Client: The target is an RNA-binding protein involved in rRNA processing, from Methanomethylovorans.

Target sequence: MRDMKRLGTVLHAFGNGTLIIQGDDKAPKGEKPHVNSSVMDKTVKRIGKVTNYFGPVANPYYTVKLDRKVNTLEARHYLNERLYVQ

Starting minibinder: MSDEEIMELFKKLQEAYDEFEEEPSEDKANKILDLIKPLKDEDSEVMKKIYNDKKKFMEEYLKNQ

Here is the predicted structure of the unmutated complex.
Amino acid sequence: MRDMKRLGTVLHAFGNGTLIIQGDDKAPKGEKPHVNSSVMDKTVKRIGKVTNYFGPVANPYYTVKLDRKVNTLEARHYLNERLYVQ
Amino acid sequence: MSDEEIMELFKKLQEAYDEFEEEPSEDKANKILDLIKPLKDEDSEVMKKIYNDKKKFMEEYLKNQ
């Protein structure tokens, strides 16, 4: 089983199925950290994909596009929850 | 702003940050400051927080030039 890495905490949920993530304080490696990675919740359920990153590196933000199966009520339950990437 | 407009702004912001981090300059810092201005006026506290975080970083860069 692959290790999961912390992505960050859900800060906002748009109505079109996109989440804004405030990244953890850990310094990511690479130029476009996590973009295109699968996103899982704490139960290791895949819920979407990282679509964007914006810096600075010390204070990163990400966008996550949720899979269609994740409805609006489920999306709102992720607010303030930590999400993970592989 | 609509969700779509905000998402497009974030895409432009990501591109501008990539350019800035590759080769910082005052012109690129000012471009980022211009891009985030619409977030200041959003009714969303989250959008205002993002605006203030990005503004603070770029203004600190410009002050040190």

Consultant: All the structures and outcomes here are computed predictions, not measurements.

Client: How would binding shift if the binder took on Met7→Glu + Glu21→Leu?

Consultant: It would likely weaken. In helix 1, binder Met7 rests against target Phe14 and Thr18, while binder Glu21 only grazes the target around Pro56. The variant has no reliable placement. Putting a charge beside an aromatic ring may be costly, but either substitution could be responsible.

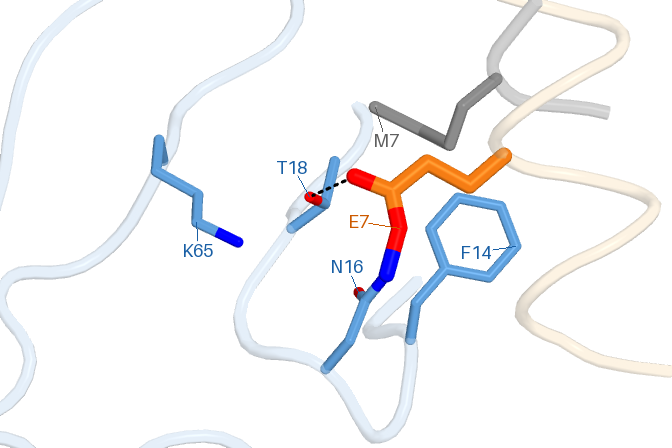
Binder Met7→Glu, with the old side chain gray, the new one orange, and target Phe14, Asn16, Thr18 and Lys65 blue. Dashes in these pictures mark polar contacts in a single prediction; the description keeps to bonds found in a majority of the models.

Client: What does Gln14→Glu + Lys49→Asp do to the strength of the complex?

Consultant: It is predicted to weaken it. Binder Gln14, in helix 1, lies against target Asn52 and Tyr53, and binder Lys49, in helix 3, brushes target Gln22 and Tyr61. Both substitutions make the binder more negative, but the resulting pose is too uncertain to show whether that matters.

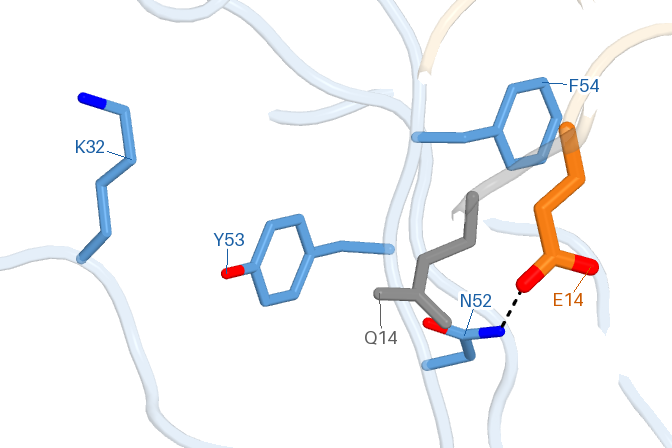
Binder Gln14→Glu with target Lys32, Asn52, Tyr53 and Phe54.

Client: Verdict on Asp3→Pro + Asp53→Leu?

Consultant: Detrimental, by prediction. Binder Asp3, early in helix 1, touches target Phe14 and hydrogen-bonds to the backbone of target Gly15. Binder Asp53, in helix 3, hydrogen-bonds to target Tyr61. Neither new side chain can form such bonds, a plausible cause, though the variant cannot be placed with confidence.

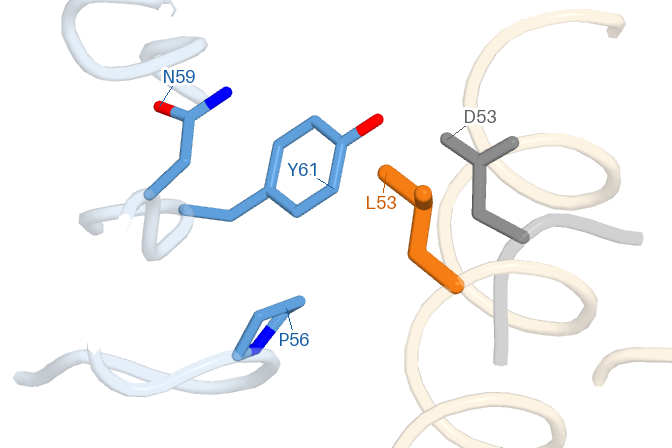
Binder Asp53→Leu with target Pro56, Asn59 and Tyr61.

Client: Say whether Met7→Leu + Tyr17→Phe raises binding.

Consultant: It does in the prediction, and this variant becomes the current lead. Both helix 1 positions keep their partners: binder Leu7 sits on target Phe14 and Thr18, and binder Phe17 on target Gly55 and Pro56. Elsewhere, binder Met47 gains target Ile20 and binder Lys54 gains target Pro56, while binder Phe10 loses target Phe14. Leucine is less flexible than methionine, and phenylalanine lacks tyrosine's hydroxyl. Either might suit these largely nonpolar patches, but this round cannot separate them.

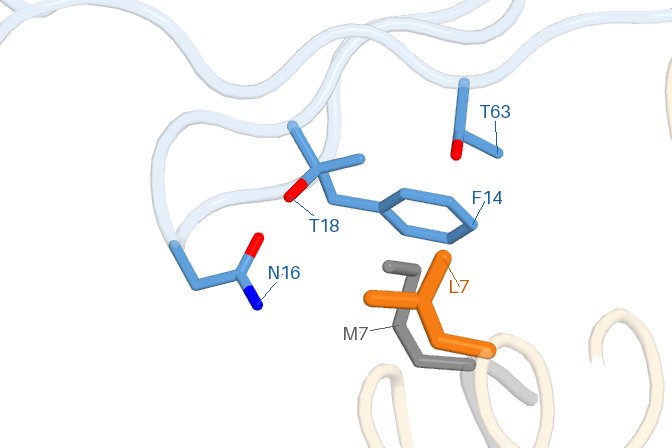
Binder Met7→Leu with target Phe14, Asn16, Thr18 and Thr63.

Client: Does Met47→Tyr hurt binding?

Consultant: Yes, it is expected to. In the current lead, Met47 reaches from helix 3 to target Phe14 and Ile20. Tyrosine finds no lasting contact, and the binder shifts. Some contacts appear, including a hydrogen bond from binder Gln14 to target Asn52, but binder Asp3 and Leu7 both come off target Phe14. The rigid ring probably cannot fit where methionine bends into place.

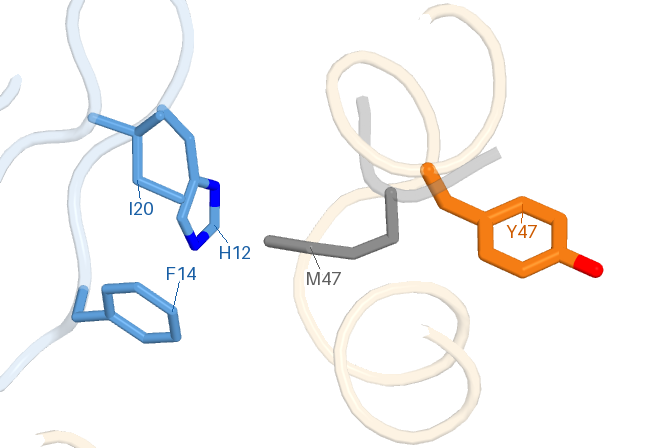
Binder Met47→Tyr with target His12, Phe14 and Ile20.

Client: Should I expect Ile6→Leu to boost binding?

Consultant: No, expect a decline. Either side chain at this helix 1 position meets target Phe14. However, binder Phe10 trades its backbone hydrogen bond to target Asn52 for contact with target Phe14, and binder Val46 and Met47 lose target His12 and Ile20, respectively. Moving the side chain's branch seems to disturb the surrounding fit.

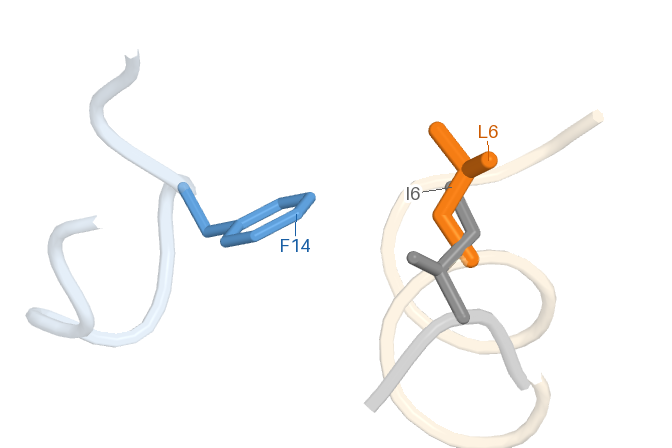
Binder Ile6→Leu with target Phe14.

Client: How would binding shift with Phe10→Arg + Gln14→Phe?

Consultant: It would probably weaken greatly. Binder Phe10, midway along helix 1, nestles against target Ile20, Phe54 and Thr63, while binder Gln14 meets target Asn52 and Tyr53. No dependable pose emerges for the variant. Forcing arginine's charge onto a hydrophobic strand surface is a likely problem, though replacing the polar glutamine may also contribute.

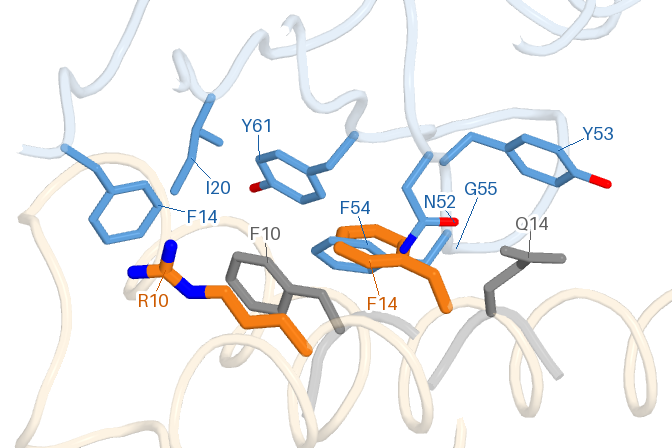
Binder Phe10→Arg + Gln14→Phe, laid onto the earlier design's pose, with target Ile20, Asn52, Tyr53 and Phe54.

Client: What does Glu21→Val + Asp53→Val do to the strength of the complex?

Consultant: It weakens it sharply in the prediction. In the current lead, binder Glu21 touches target Pro56 and hydrogen-bonds to the backbone of target Val57, and binder Asp53 bonds to target Tyr61. Valine's side chain can make neither bond and is less comfortable in helices. Both effects could matter, but the variant's placement is unresolved.

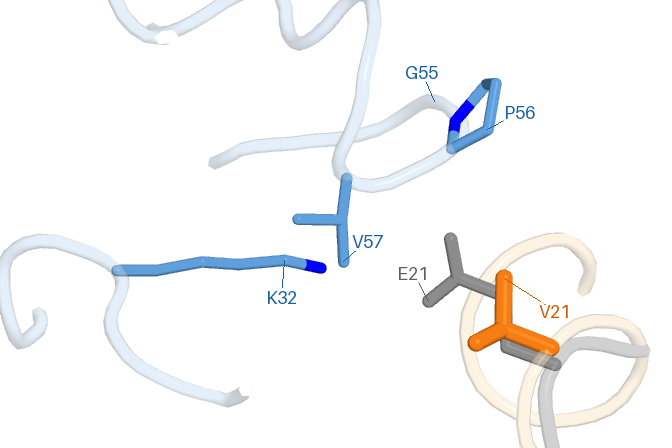
Binder Glu21→Val, laid onto the earlier design's pose, with target Lys32, Gly55, Pro56 and Val57.

Client: Verdict on Ile50→Leu?

Consultant: Predicted to be detrimental. Binder Ile50, in helix 3, spans target Ile20, Phe54 and Tyr61. Leucine keeps the aromatic partners but loses Ile20, as does binder Met47, and binder Phe10 gives up its bond to target Asn52. Since the two side chains are similarly hydrophobic, shape appears to be what counts.

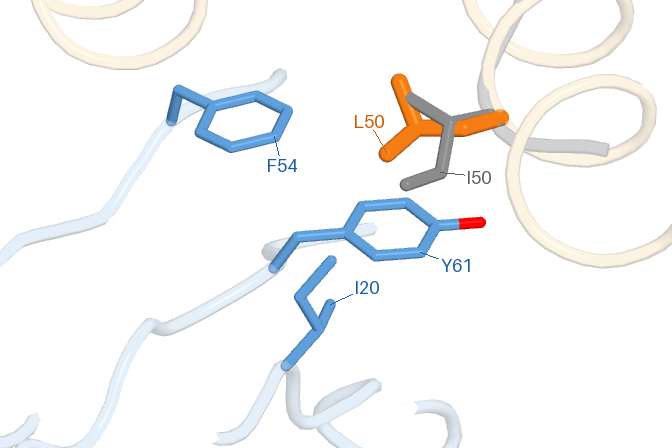
Binder Ile50→Leu with target Ile20, Phe54 and Tyr61.

Client: Say whether Leu7→Glu raises binding.

Consultant: It doesn't; it lowers predicted binding. Glutamate still lies against target Phe14 and Thr18 and even adds a hydrogen bond to target Asn16. Presumably that bond does not repay the cost of stripping water from a carboxylate, in a spot that accommodates nonpolar leucine or methionine.

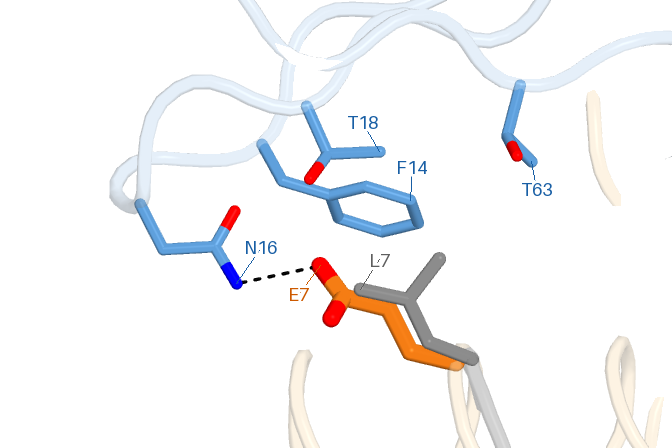
Binder Leu7→Glu with target Phe14, Asn16, Thr18 and Thr63.

Client: Does Ile6→Arg hurt binding?

Consultant: Yes, modelled binding suffers badly. Arginine keeps the contact with target Phe14, but binder Phe10 loses its bond to target Asn52 and binder Met47 loses target Ile20. Leucine here causes similar changes with a smaller penalty, so the contacts don't explain the size of the drop. Charge within a hydrophobic cluster may add to a poor fit.

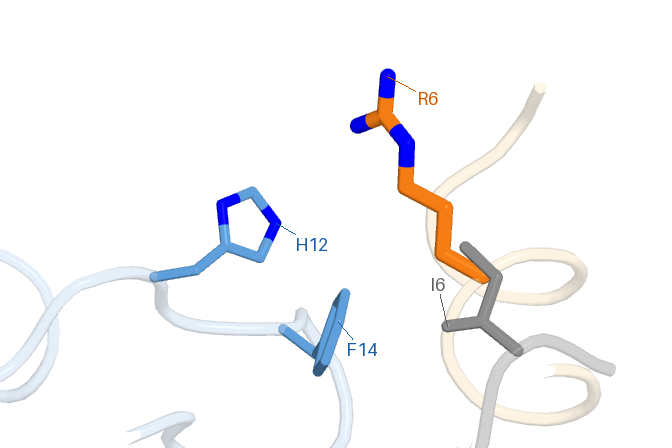
Binder Ile6→Arg with target His12 and Phe14.

Client: Should I expect Ile6→Leu + Glu21→Asp to boost binding?

Consultant: No, expect it to fall. Binder Leu6 stays on target Phe14, but binder Asp21 does not maintain glutamate's contacts with target Pro56 and Val57. Binder Val46 and Met47 again lose target His12 and Ile20. Ile6→Leu is unfavorable alone, so this round doesn't establish what the aspartate contributes.

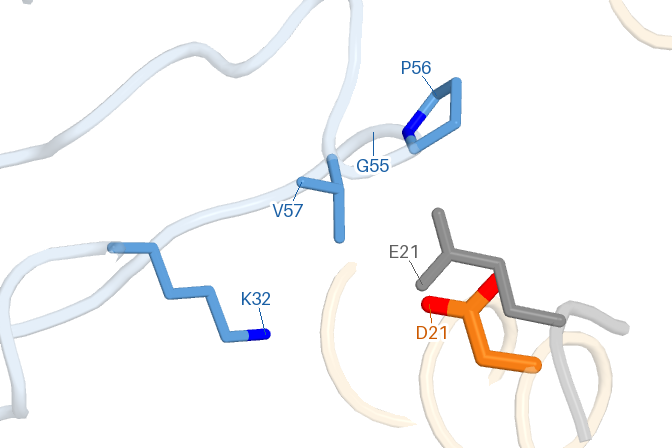
Binder Glu21→Asp with target Lys32, Gly55, Pro56 and Val57.

Client: How would binding shift if the binder took on Val46→Leu?

Consultant: It is predicted to weaken severely. Binder Val46, in helix 3, sits against target Leu11 and His12 on a strand. Leucine is a carbon larger and reaches farther, so it may crowd a spot that valine already fills. That remains a guess, because the variant settles into no trustworthy pose.

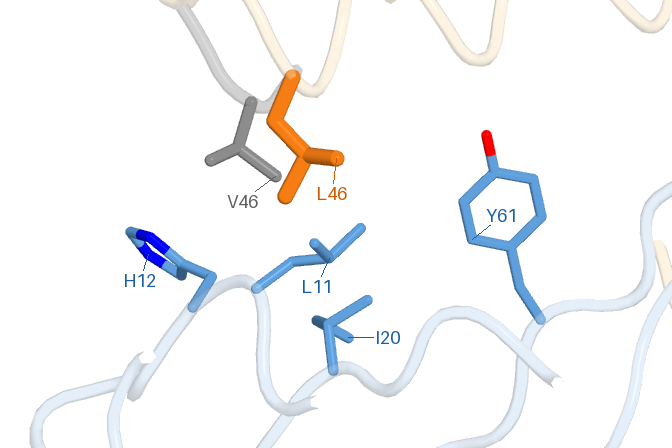
Binder Val46→Leu with target Leu11, His12, Ile20 and Tyr61.

Client: What does Glu21→Asp alone do to the strength of the complex?

Consultant: It weakens the modelled complex. Aspartate has the same charge but is one methylene shorter, and apparently cannot keep hold of target Pro56 or the target Val57 backbone. Binder Met47 also loses target Ile20, while binder Phe10 picks up target Phe14. The current lead still carries only Met7→Leu + Tyr17→Phe.

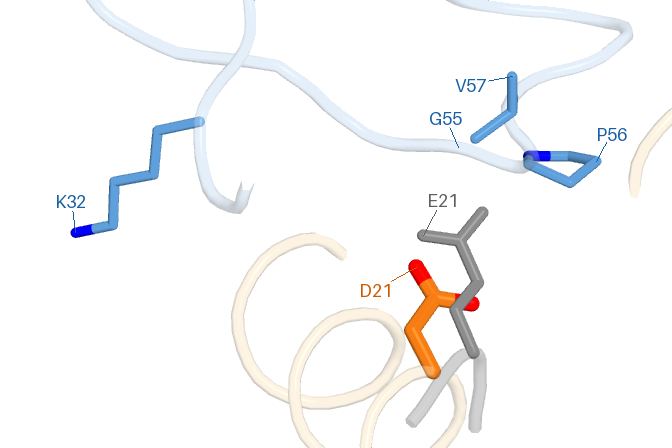
Binder Glu21→Asp with target Lys32, Gly55, Pro56 and Val57.

Client: Verdict on Lys54→Gln?

Consultant: Strongly beneficial in the prediction, so the substitution joins the current lead. Binder Lys54, in helix 3, lies across target Phe54, Pro56 and Tyr61 and hydrogen-bonds to the backbone of target Asn59. Glutamine only skims this patch, and the new contacts arise elsewhere. Binder Asp18 now rests on and hydrogen-bonds to target Tyr53, and binder Asp53 bonds to target Asn59, although binder Glu21 loses its bond to target Val57. A shorter, neutral side chain may avoid burying a charge among those rings and let its neighbors settle.

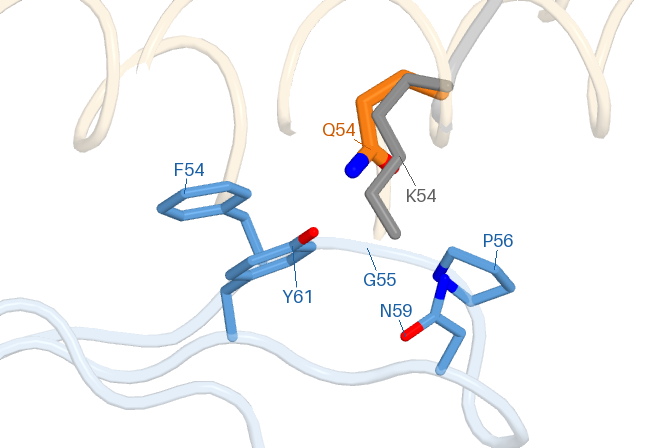
Binder Lys54→Gln with target Phe54, Gly55, Pro56, Asn59 and Tyr61.

Client: Say whether Glu21→Tyr raises binding.

Consultant: It doesn't; predicted binding is about flat, and the current lead keeps its glutamate. Binder Glu21 now only brushes target Pro56 and Val57. Tyrosine leans on both and hydrogen-bonds to the target Val57 backbone. The contacts don't explain why this brings no clear gain.

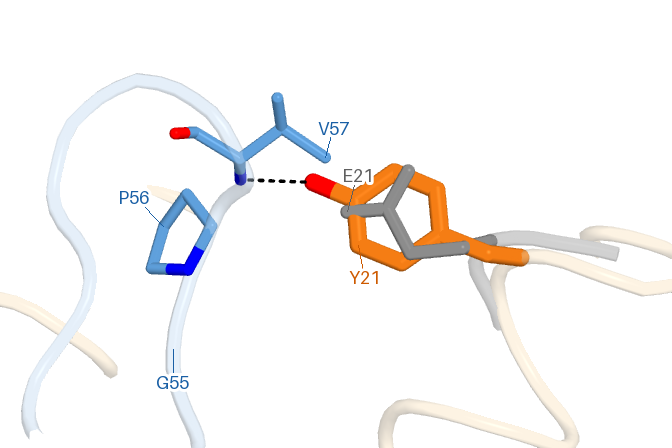
Binder Glu21→Tyr with target Gly55, Pro56 and Val57.

Client: Which design is best overall?

Consultant: The one carrying Met7→Leu + Tyr17→Phe + Lys54→Gln. It is predicted to bind far better than the start, and its interface is modelled with confidence.

Final minibinder: MSDEEILELFKKLQEAFDEFEEEPSEDKANKILDLIKPLKDEDSEVMKKIYNDQKKFMEEYLKNQ

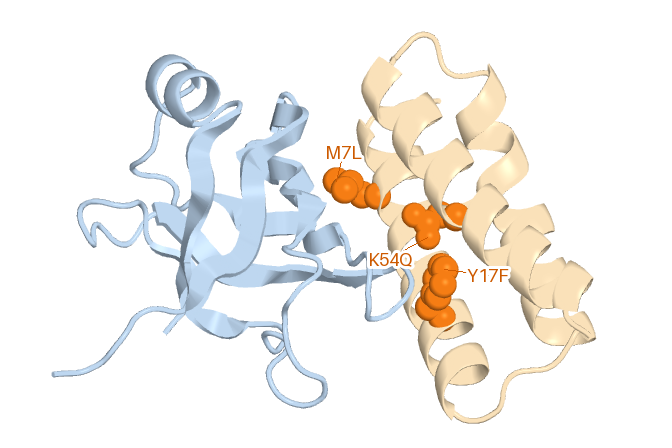
The whole final complex, with the target pale blue, the binder pale orange and the side chains that differ from the start as orange spheres.

Client: What does this target want from a binder?

Consultant: The predictions favor a closely fitted nonpolar face, built from helices 1 and 3, over the target's strands. Binder Ile6, Leu7 and Met47 gather around target Phe14, and binder Phe10 and Ile50 cover target Ile20 and Phe54. Binder Val46 fits against target Leu11 and His12, while binder Phe17 and Phe57 meet target Pro56.

Around that core, they favor polar side chains. Binder Asp3 bonds to the target Gly15 backbone, binder Asp18 to target Tyr53, and binder Asp53 to target Asn59 and Tyr61. At binder position 54, neutral glutamine does far better than lysine. At binder position 21, glutamate beats aspartate with Lys54 present, and tyrosine matches glutamate with Gln54.

They disfavor arginine at binder position 6, glutamate at 7, and extra bulk at 46 or 47. Even leucine in place of isoleucine at 6 or 50 is costly. Replacing binder Phe10, Gln14 or Asp53 also looks risky, though that evidence comes only from paired substitutions. Overall, shape and the placement of charge appear to matter more than simply adding contacts.